# Side-chain substitutions in a nanobody against an ACT domain protein

The target is an ACT domain-containing protein from Methanocorpusculaceae.

Target sequence: MTEKYIIKQLSIFSENKAGKLAAIAKIFLDTGVSIQAFNIAEANNFGVIRAIVDKPEIAFNEFAKQNYALQYTDVLAIKMKDVPGGLYEVANLLGGLGINIEYAYAFRSGDYGALIVKVTNPREAALKIVEAGIELLPAKDYNF

Starting nanobody, numbered sequentially along the chain: EVQLVESGGGLVQAGGSLRLSCVASGIPIRRLALAWYRQPPGNERDWVATIAAAKLKYADSVKGRFTVSRDNAKNTLYLQMNSLEPEDTATYYCWDVFNDIWGQGTLVTVSS

Predicted starting complex, target first:
Amino acid sequence: MTEKYIIKQLSIFSENKAGKLAAIAKIFLDTGVSIQAFNIAEANNFGVIRAIVDKPEIAFNEFAKQNYALQYTDVLAIKMKDVPGGLYEVANLLGGLGINIEYAYAFRSGDYGALIVKVTNPREAALKIVEAGIELLPAKDYNF
Amino acid sequence: EVQLVESGGGLVQAGGSLRLSCVASGIPIRRLALAWYRQPPGNERDWVATIAAAKLKYADSVKGRFTVSRDNAKNTLYLQMNSLEPEDTATYYCWDVFNDIWGQGTLVTVSS
Repeated sequence: MTEKYIIKQLSIFSENKAGKLAAIAKIFLDTGVSIQAFNIAEANNFGVIRAIVDKPEIAFNEFAKQNYALQYTDVLAIKMKDVPGGLYEVANLLGGLGINIEYAYAFRSGDYGALIVKVTNPREAALKIVEAGIELLPAKDYNF
Repeated sequence: EVQLVESGGGLVQAGGSLRLSCVASGIPIRRLALAWYRQPPGNERDWVATIAAAKLKYADSVKGRFTVSRDNAKNTLYLQMNSLEPEDTATYYCWDVFNDIWGQGTLVTVSS
């Protein structure tokens, strides 16, 4: 029932050195895979590139062929108003539901904002969010 | 879900060797990016080593003395520590880079 809200994010290990983003971006170019949302997380002497793409299986297979360490991470996209207070409203509601956000990143999606969130149990969280009347964006808007 | 459990810590004389283990569950270890960290008594956690795919990287303070390896069949990450010094005394943690999951740690005490 909630699987339609589970977005597959690529999490790609990256060394912290010049040219690594360009190398990763070239793989997306060469495979014809479009980036829908993107984030870079840094940890000490390395980083994790987080990408939501239209064709995650094609990209995953090519990164794996090139010996990148990567995995899928299940994330949710929460619709938020593209006005002041939109993020606060969403964050406050999730806190009230007891949903712990491990990380989040936001981007504009058409004429509204979307908050991509990683939570501990995304399927359980999706159920709580939908039952609370908070709008989740379907995975097909991102992975297609 | 990913879980990490460290073991193999203990008391060892300076100059000695010790091998730590980090058993992963929930995903094949070959798909993980893992790091070893250590926390000396009363100090912050320091990075020790990282293994991701075929790439290994070590902190300067442990190069040549510590070696990271994986056993995919046992889903286990190892840290082989040789030529131990009292300054290596710390609680050693295994960390899952992708999922931000830490193990409980295993204590290593190096006596002079």

Every structure and outcome described here is computed, not measured.

## 1. F98->Q

With F98->Q in the binder's CDR3, predicted affinity falls. The phenylalanine lies against target S11, I12, F13, V48, A69, L70 and Q71, whereas the glutamine variant cannot be placed reliably. A polar amide probably suits this largely nonpolar patch poorly.

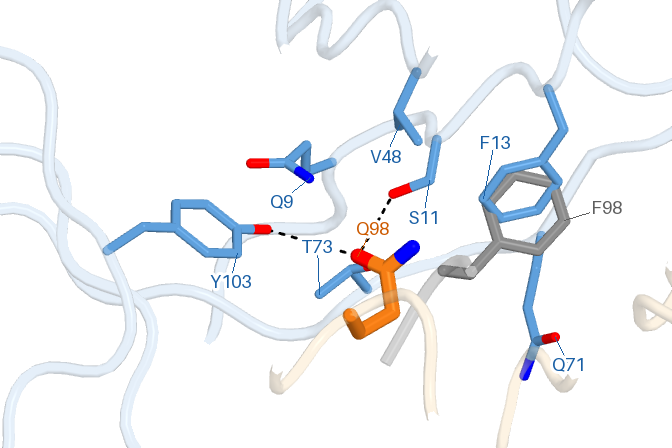
F98->Q, with the old side chain in gray, the new in orange, and target residues including S11, F13, V48 and Q71 in blue. Here and below, any dashes link polar atoms that lie close in one sampled model; the text counts only contacts that most of the models share.

## 2. F98->I

F98->I raises predicted affinity and becomes the parent sequence. Isoleucine gives up target I12 and V48 but keeps the rest of the patch. Binder R31 gains a backbone hydrogen bond with target L70, while binder L32 and D96 reach target Q71. A smaller hydrophobic group may let the neighboring loops settle closer.

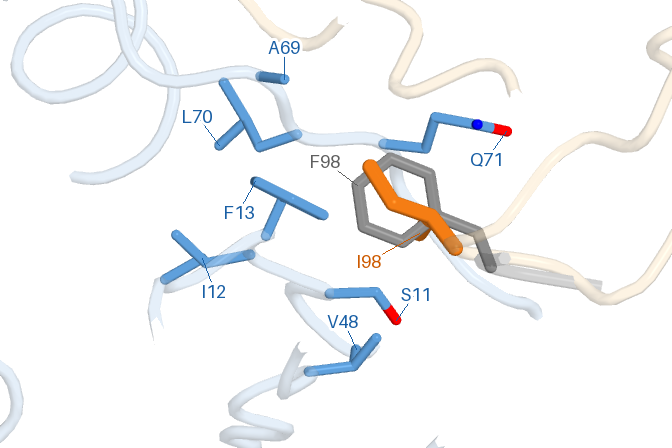
F98->I among target S11, F13, A69, L70 and Q71.

## 3. L32->T

L32->T in CDR1 leaves predicted affinity about the same and is not kept. Threonine hydrogen-bonds to target Q71, where leucine simply rests against it. The salt bridge to target E15 also passes from binder K55 to K57, and these exchanges seem to balance.

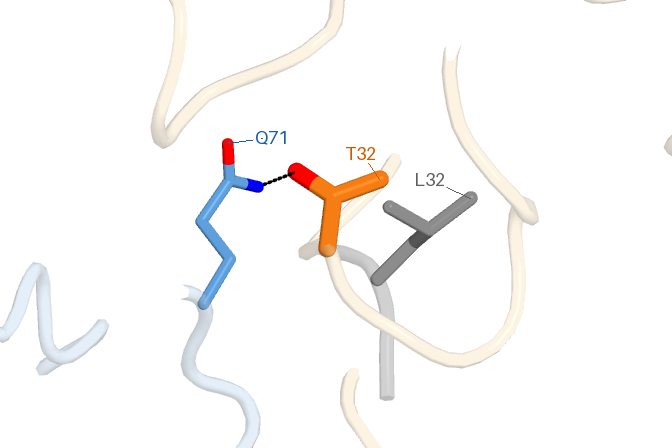
L32->T beside target Q71.

## 4. A53->K, K55->N, N99->T

Together, A53->K, K55->N and N99->T are computed to be strongly unfavorable. In the parent sequence, A53 grazes target N67, K55 forms a salt bridge with target E15, and N99 hydrogen-bonds to target Q71 and T73. Losing those polar links could be costly, but the candidate yields no dependable complex to inspect.

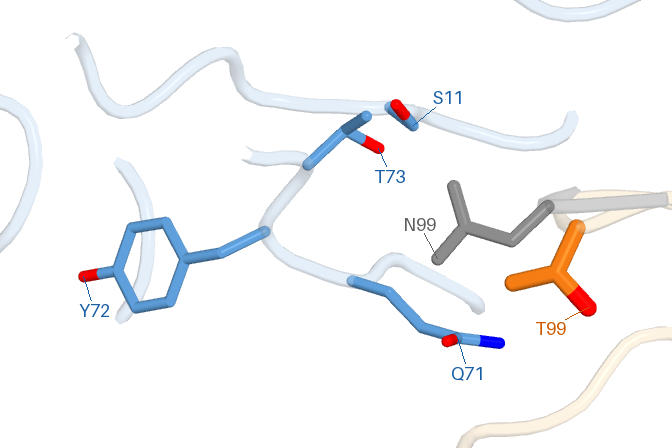
N99->T near target Q71 and T73.

## 5. A33->I

Predicted affinity is far lower with A33->I. This CDR1 alanine sits against target F13, and the variant has no convincing binding mode. A branched side chain may not fit where the methyl group does.

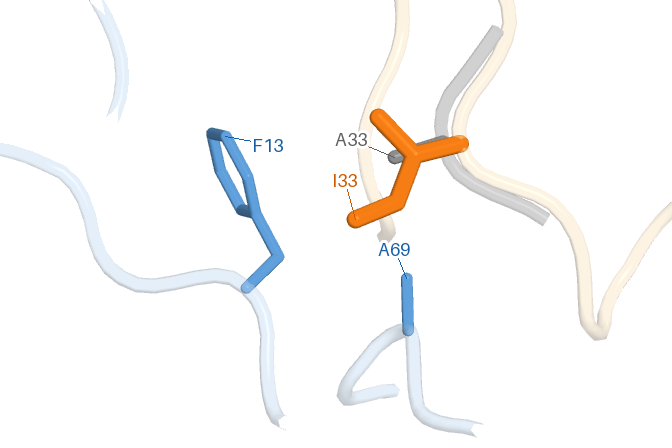
A33->I beside target F13 and A69.

## 6. A33->L

A33->L makes the modelled interaction much weaker, again leaving the binder's placement uncertain. Leucine branches farther from the backbone than isoleucine, so the shared problem next to target F13 is probably bulk.

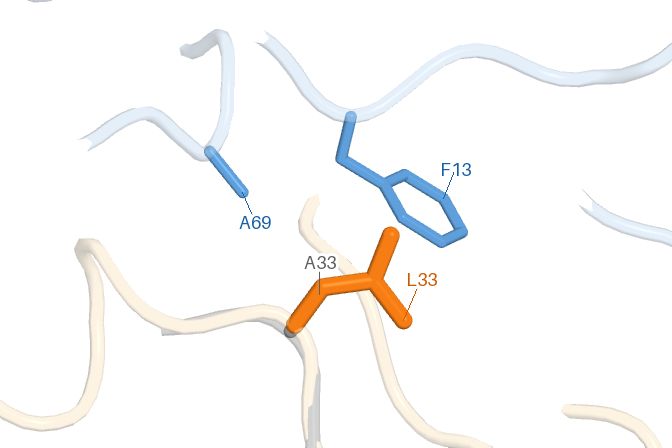
A33->L laid onto the earlier pose, with target F13 and A69.

## 7. L32->E, A54->E, I98->H

The candidate combining L32->E, A54->E and I98->H is far inferior by the score. In the parent sequence, L32 touches target Q71, A54 has no stable partner, and I98 covers the patch around target F13. Making hydrophobic contacts polar or charged is a plausible cause, though no trustworthy structure emerges and no substitution is isolated.

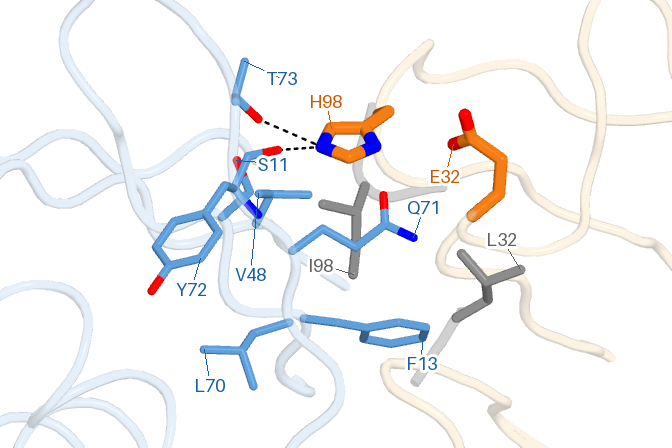
I98->H and L32->E near target S11, F13, L70 and Q71.

## 8. L32->T, A54->Q, V97->I

With L32->T, A54->Q and V97->I, the modelled interaction gets stronger, and all three enter the parent sequence. Binder T32 only brushes target A69 and Q71, but Q54 reaches target N67, where alanine had no lasting contact. I97, one carbon larger than valine, keeps target F13 and adds F46. Framework residues Y37 and W47 also meet target N44 and F46, respectively.

Since L32->T alone is neutral, the gain probably comes from the other substitutions or from the combination.

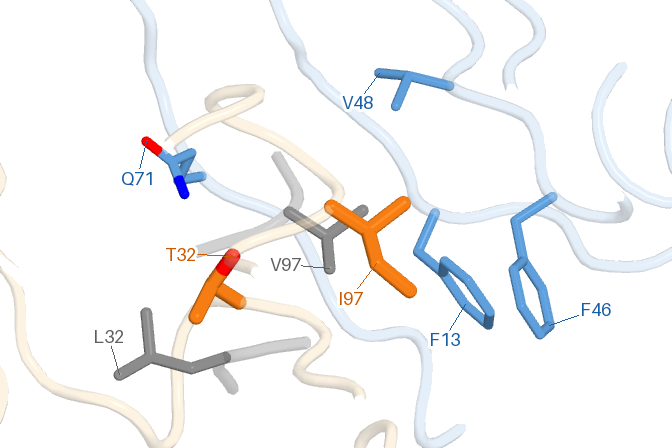
V97->I and L32->T with target F13, F46, V48 and Q71.

## 9. T50->L

T50->L in CDR2 sends predicted affinity sharply down. Threonine nestles against target F46, while the leucine variant cannot be positioned with confidence. The longer side chain may crowd that ring.

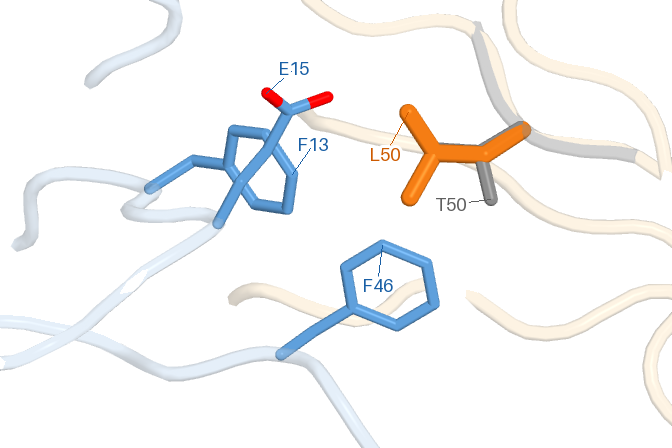
T50->L laid onto the earlier pose, with target F13, E15 and F46.

## 10. A33->V, A53->L, N99->L

The set A33->V, A53->L and N99->L is computed to be highly unfavorable, and its binding geometry is unresolved. It enlarges the alanines facing target F13 and N67 and removes the amide that hydrogen-bonds to target Q71. Crowding at binder position 33 would fit candidates 5 and 6, but any of the three may contribute.

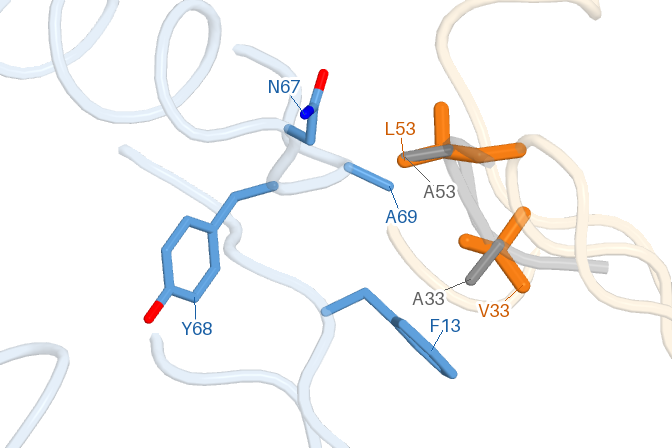
A53->L and A33->V near target F13, N67, Y68 and A69.

## 11. I27->Q, Q54->L, I97->L

After I27->Q, Q54->L and I97->L, predicted affinity is much lower. Each position keeps its partners: binder Q27 now hydrogen-bonds to target Q71, L54 touches target N67, and L97 meets target F13 and F46. Elsewhere, binder Y37 and W95 lose target N44, but the contacts do not clearly explain so large a drop.

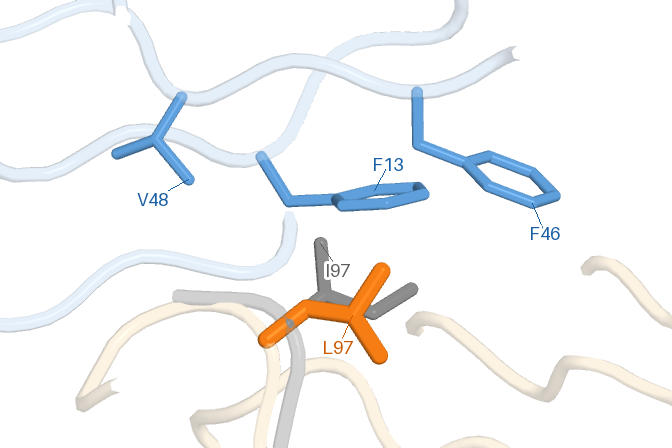
I97->L beside target F13, F46 and V48.

## 12. A53->Q

On its own, A53->Q is inferior by the score. Alanine touches only target N67, while glutamine extends across N67, Y68 and A69. These contacts do not account for the result, and they show that covering more surface need not help.

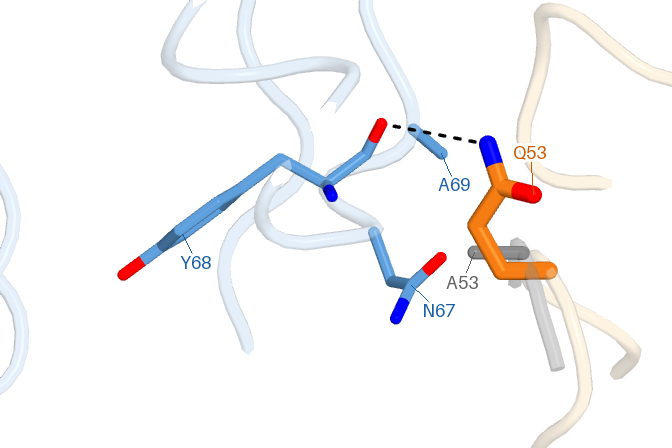
A53->Q along target N67, Y68 and A69.

## 13. I27->Y, K55->Q, I98->H

Combining I27->Y, K55->Q and I98->H makes predicted affinity fall steeply, with no reliable arrangement of the complex. In the parent sequence, I27 touches target Q71, K55 has no consistent partner, and I98 meets target S11, F13, L70 and Q71. Histidine may be too polar for position 98, though here, as in candidate 7, it comes with other changes.

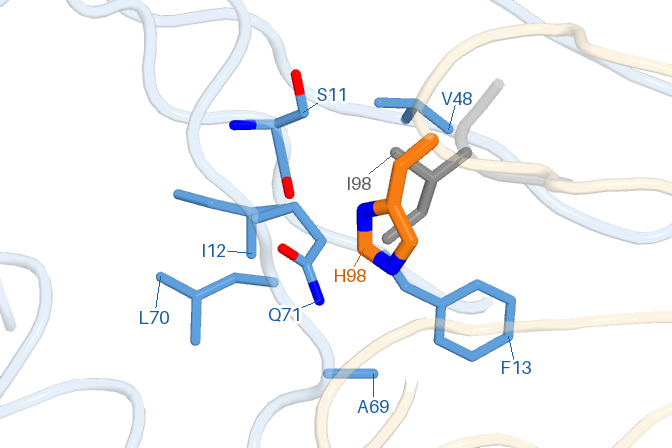
I98->H among target S11, F13, V48, L70 and Q71.

## 14. T32->L, Q54->G, I98->L

With T32->L, Q54->G and I98->L, the modelled interaction gets weaker. Binder L32 leans on target Q71 and L98 adds target I12 and V48, but glycine loses target N67. Framework Y37 and W47 also let go of target N44 and F46. Those losses, or glycine's flexibility, may outweigh the added packing.

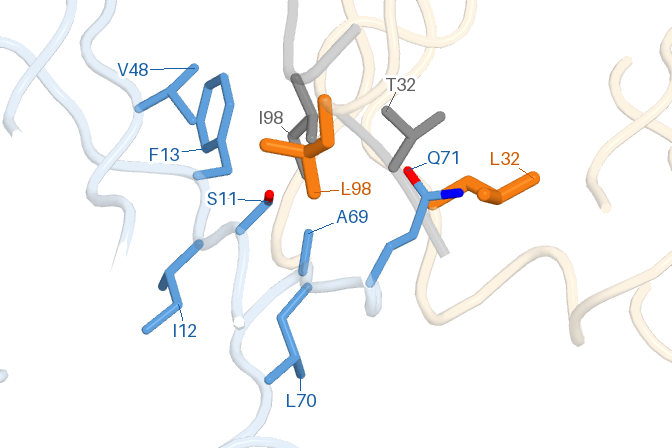
I98->L and T32->L with target I12, F13, V48 and Q71.

## 15. Q54->G, K57->W, I98->L

Q54->G, K57->W and I98->L are jointly computed to be unfavorable. Tryptophan spreads over target F13, E15 and F46 but cannot replace lysine's salt bridge to E15. The binder shifts, with G54 losing target N67 and L98 losing target L70. The extra aromatic contact apparently does not compensate.

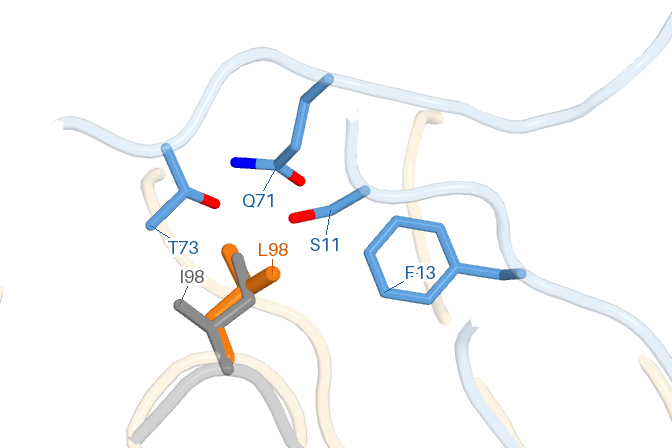
I98->L with the old binder laid onto the new pose, near target S11, F13, Q71 and T73.

## 16. R31->V, I97->L, N99->W

The candidate carrying R31->V, I97->L and N99->W has far lower predicted affinity and no well-defined placement. In the parent sequence, R31 contacts target F60 and Q71, I97 lies against target F13 and F46, and N99 hydrogen-bonds to target Q71. Tryptophan's bulk or leucine's different branching could be responsible, but the effects cannot be separated.

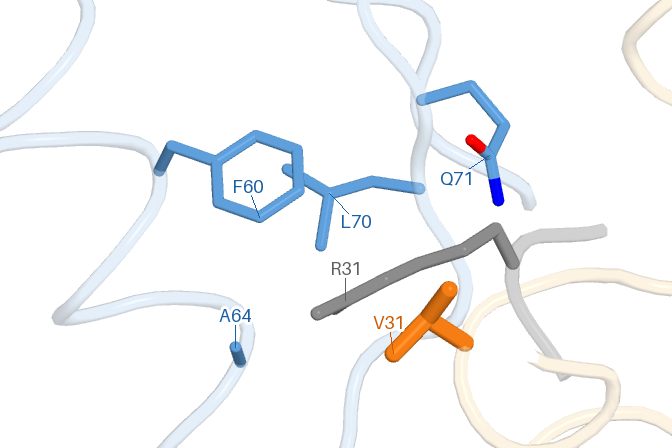
R31->V near target F60, A64, L70 and Q71.

## 17. R31->N

R31->N is computed to be favorable and joins the parent sequence. Arginine's contacts with target F60 and Q71 give way to a backbone-to-backbone hydrogen bond with target L70. Binder P28 and R30 gain backbone hydrogen bonds to target Q71, and binder T32 settles against it. Meanwhile, binder I27 and I98 lose Q71, and T50 loses target F46. The shorter side chain may help CDR1 lie along the target strand.

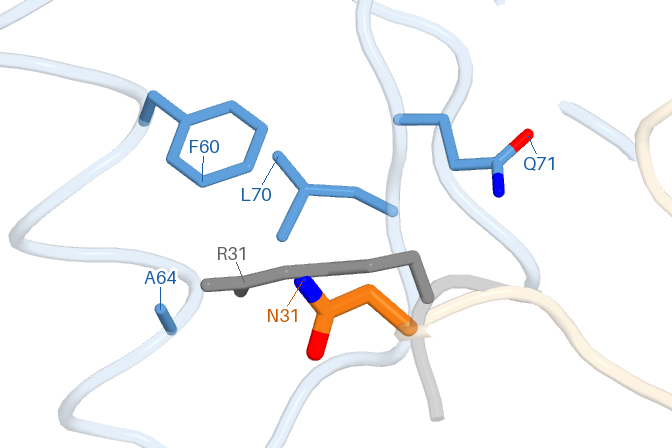
R31->N near target F60, A64, L70 and Q71.

## What this target wants

The best design carries R31->N, L32->T, A54->Q, V97->I and F98->I. Its predicted affinity is far higher than the starting nanobody's, and its interface is modelled with confidence.

Final sequence: EVQLVESGGGLVQAGGSLRLSCVASGIPIRNTALAWYRQPPGNERDWVATIAAQKLKYADSVKGRFTVSRDNAKNTLYLQMNSLEPEDTATYYCWDIINDIWGQGTLVTVSS

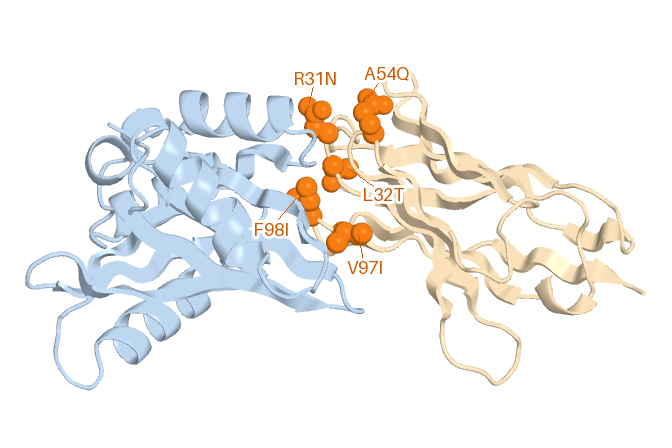
The final complex, with the target in pale blue, the binder in pale orange, and side chains that differ from the start as orange spheres.

The predictions favor closely fitted hydrophobic side chains around target F13 and F46. Binder A33, A52, I97 and I98 meet F13, while binder W47, W95 and I97 meet F46. Isoleucine is preferred to phenylalanine or glutamine at position 98, whereas support for I97 comes only from combined substitutions.

Around that core, they favor polar links. CDR1, with asparagine at 31, makes backbone hydrogen bonds to target L70 and Q71. The best design also pairs binder N99 with target Q71, binder Q54 with target N67, and the positive charge of binder K57 with target E15, while framework Y37 rests against target N44.

The changes to avoid, by these predictions, are added bulk at binder positions 33, 50 and 53 and a polar side chain at 98. Keeping the first three small and 98 hydrophobic appears to matter more than touching extra target surface.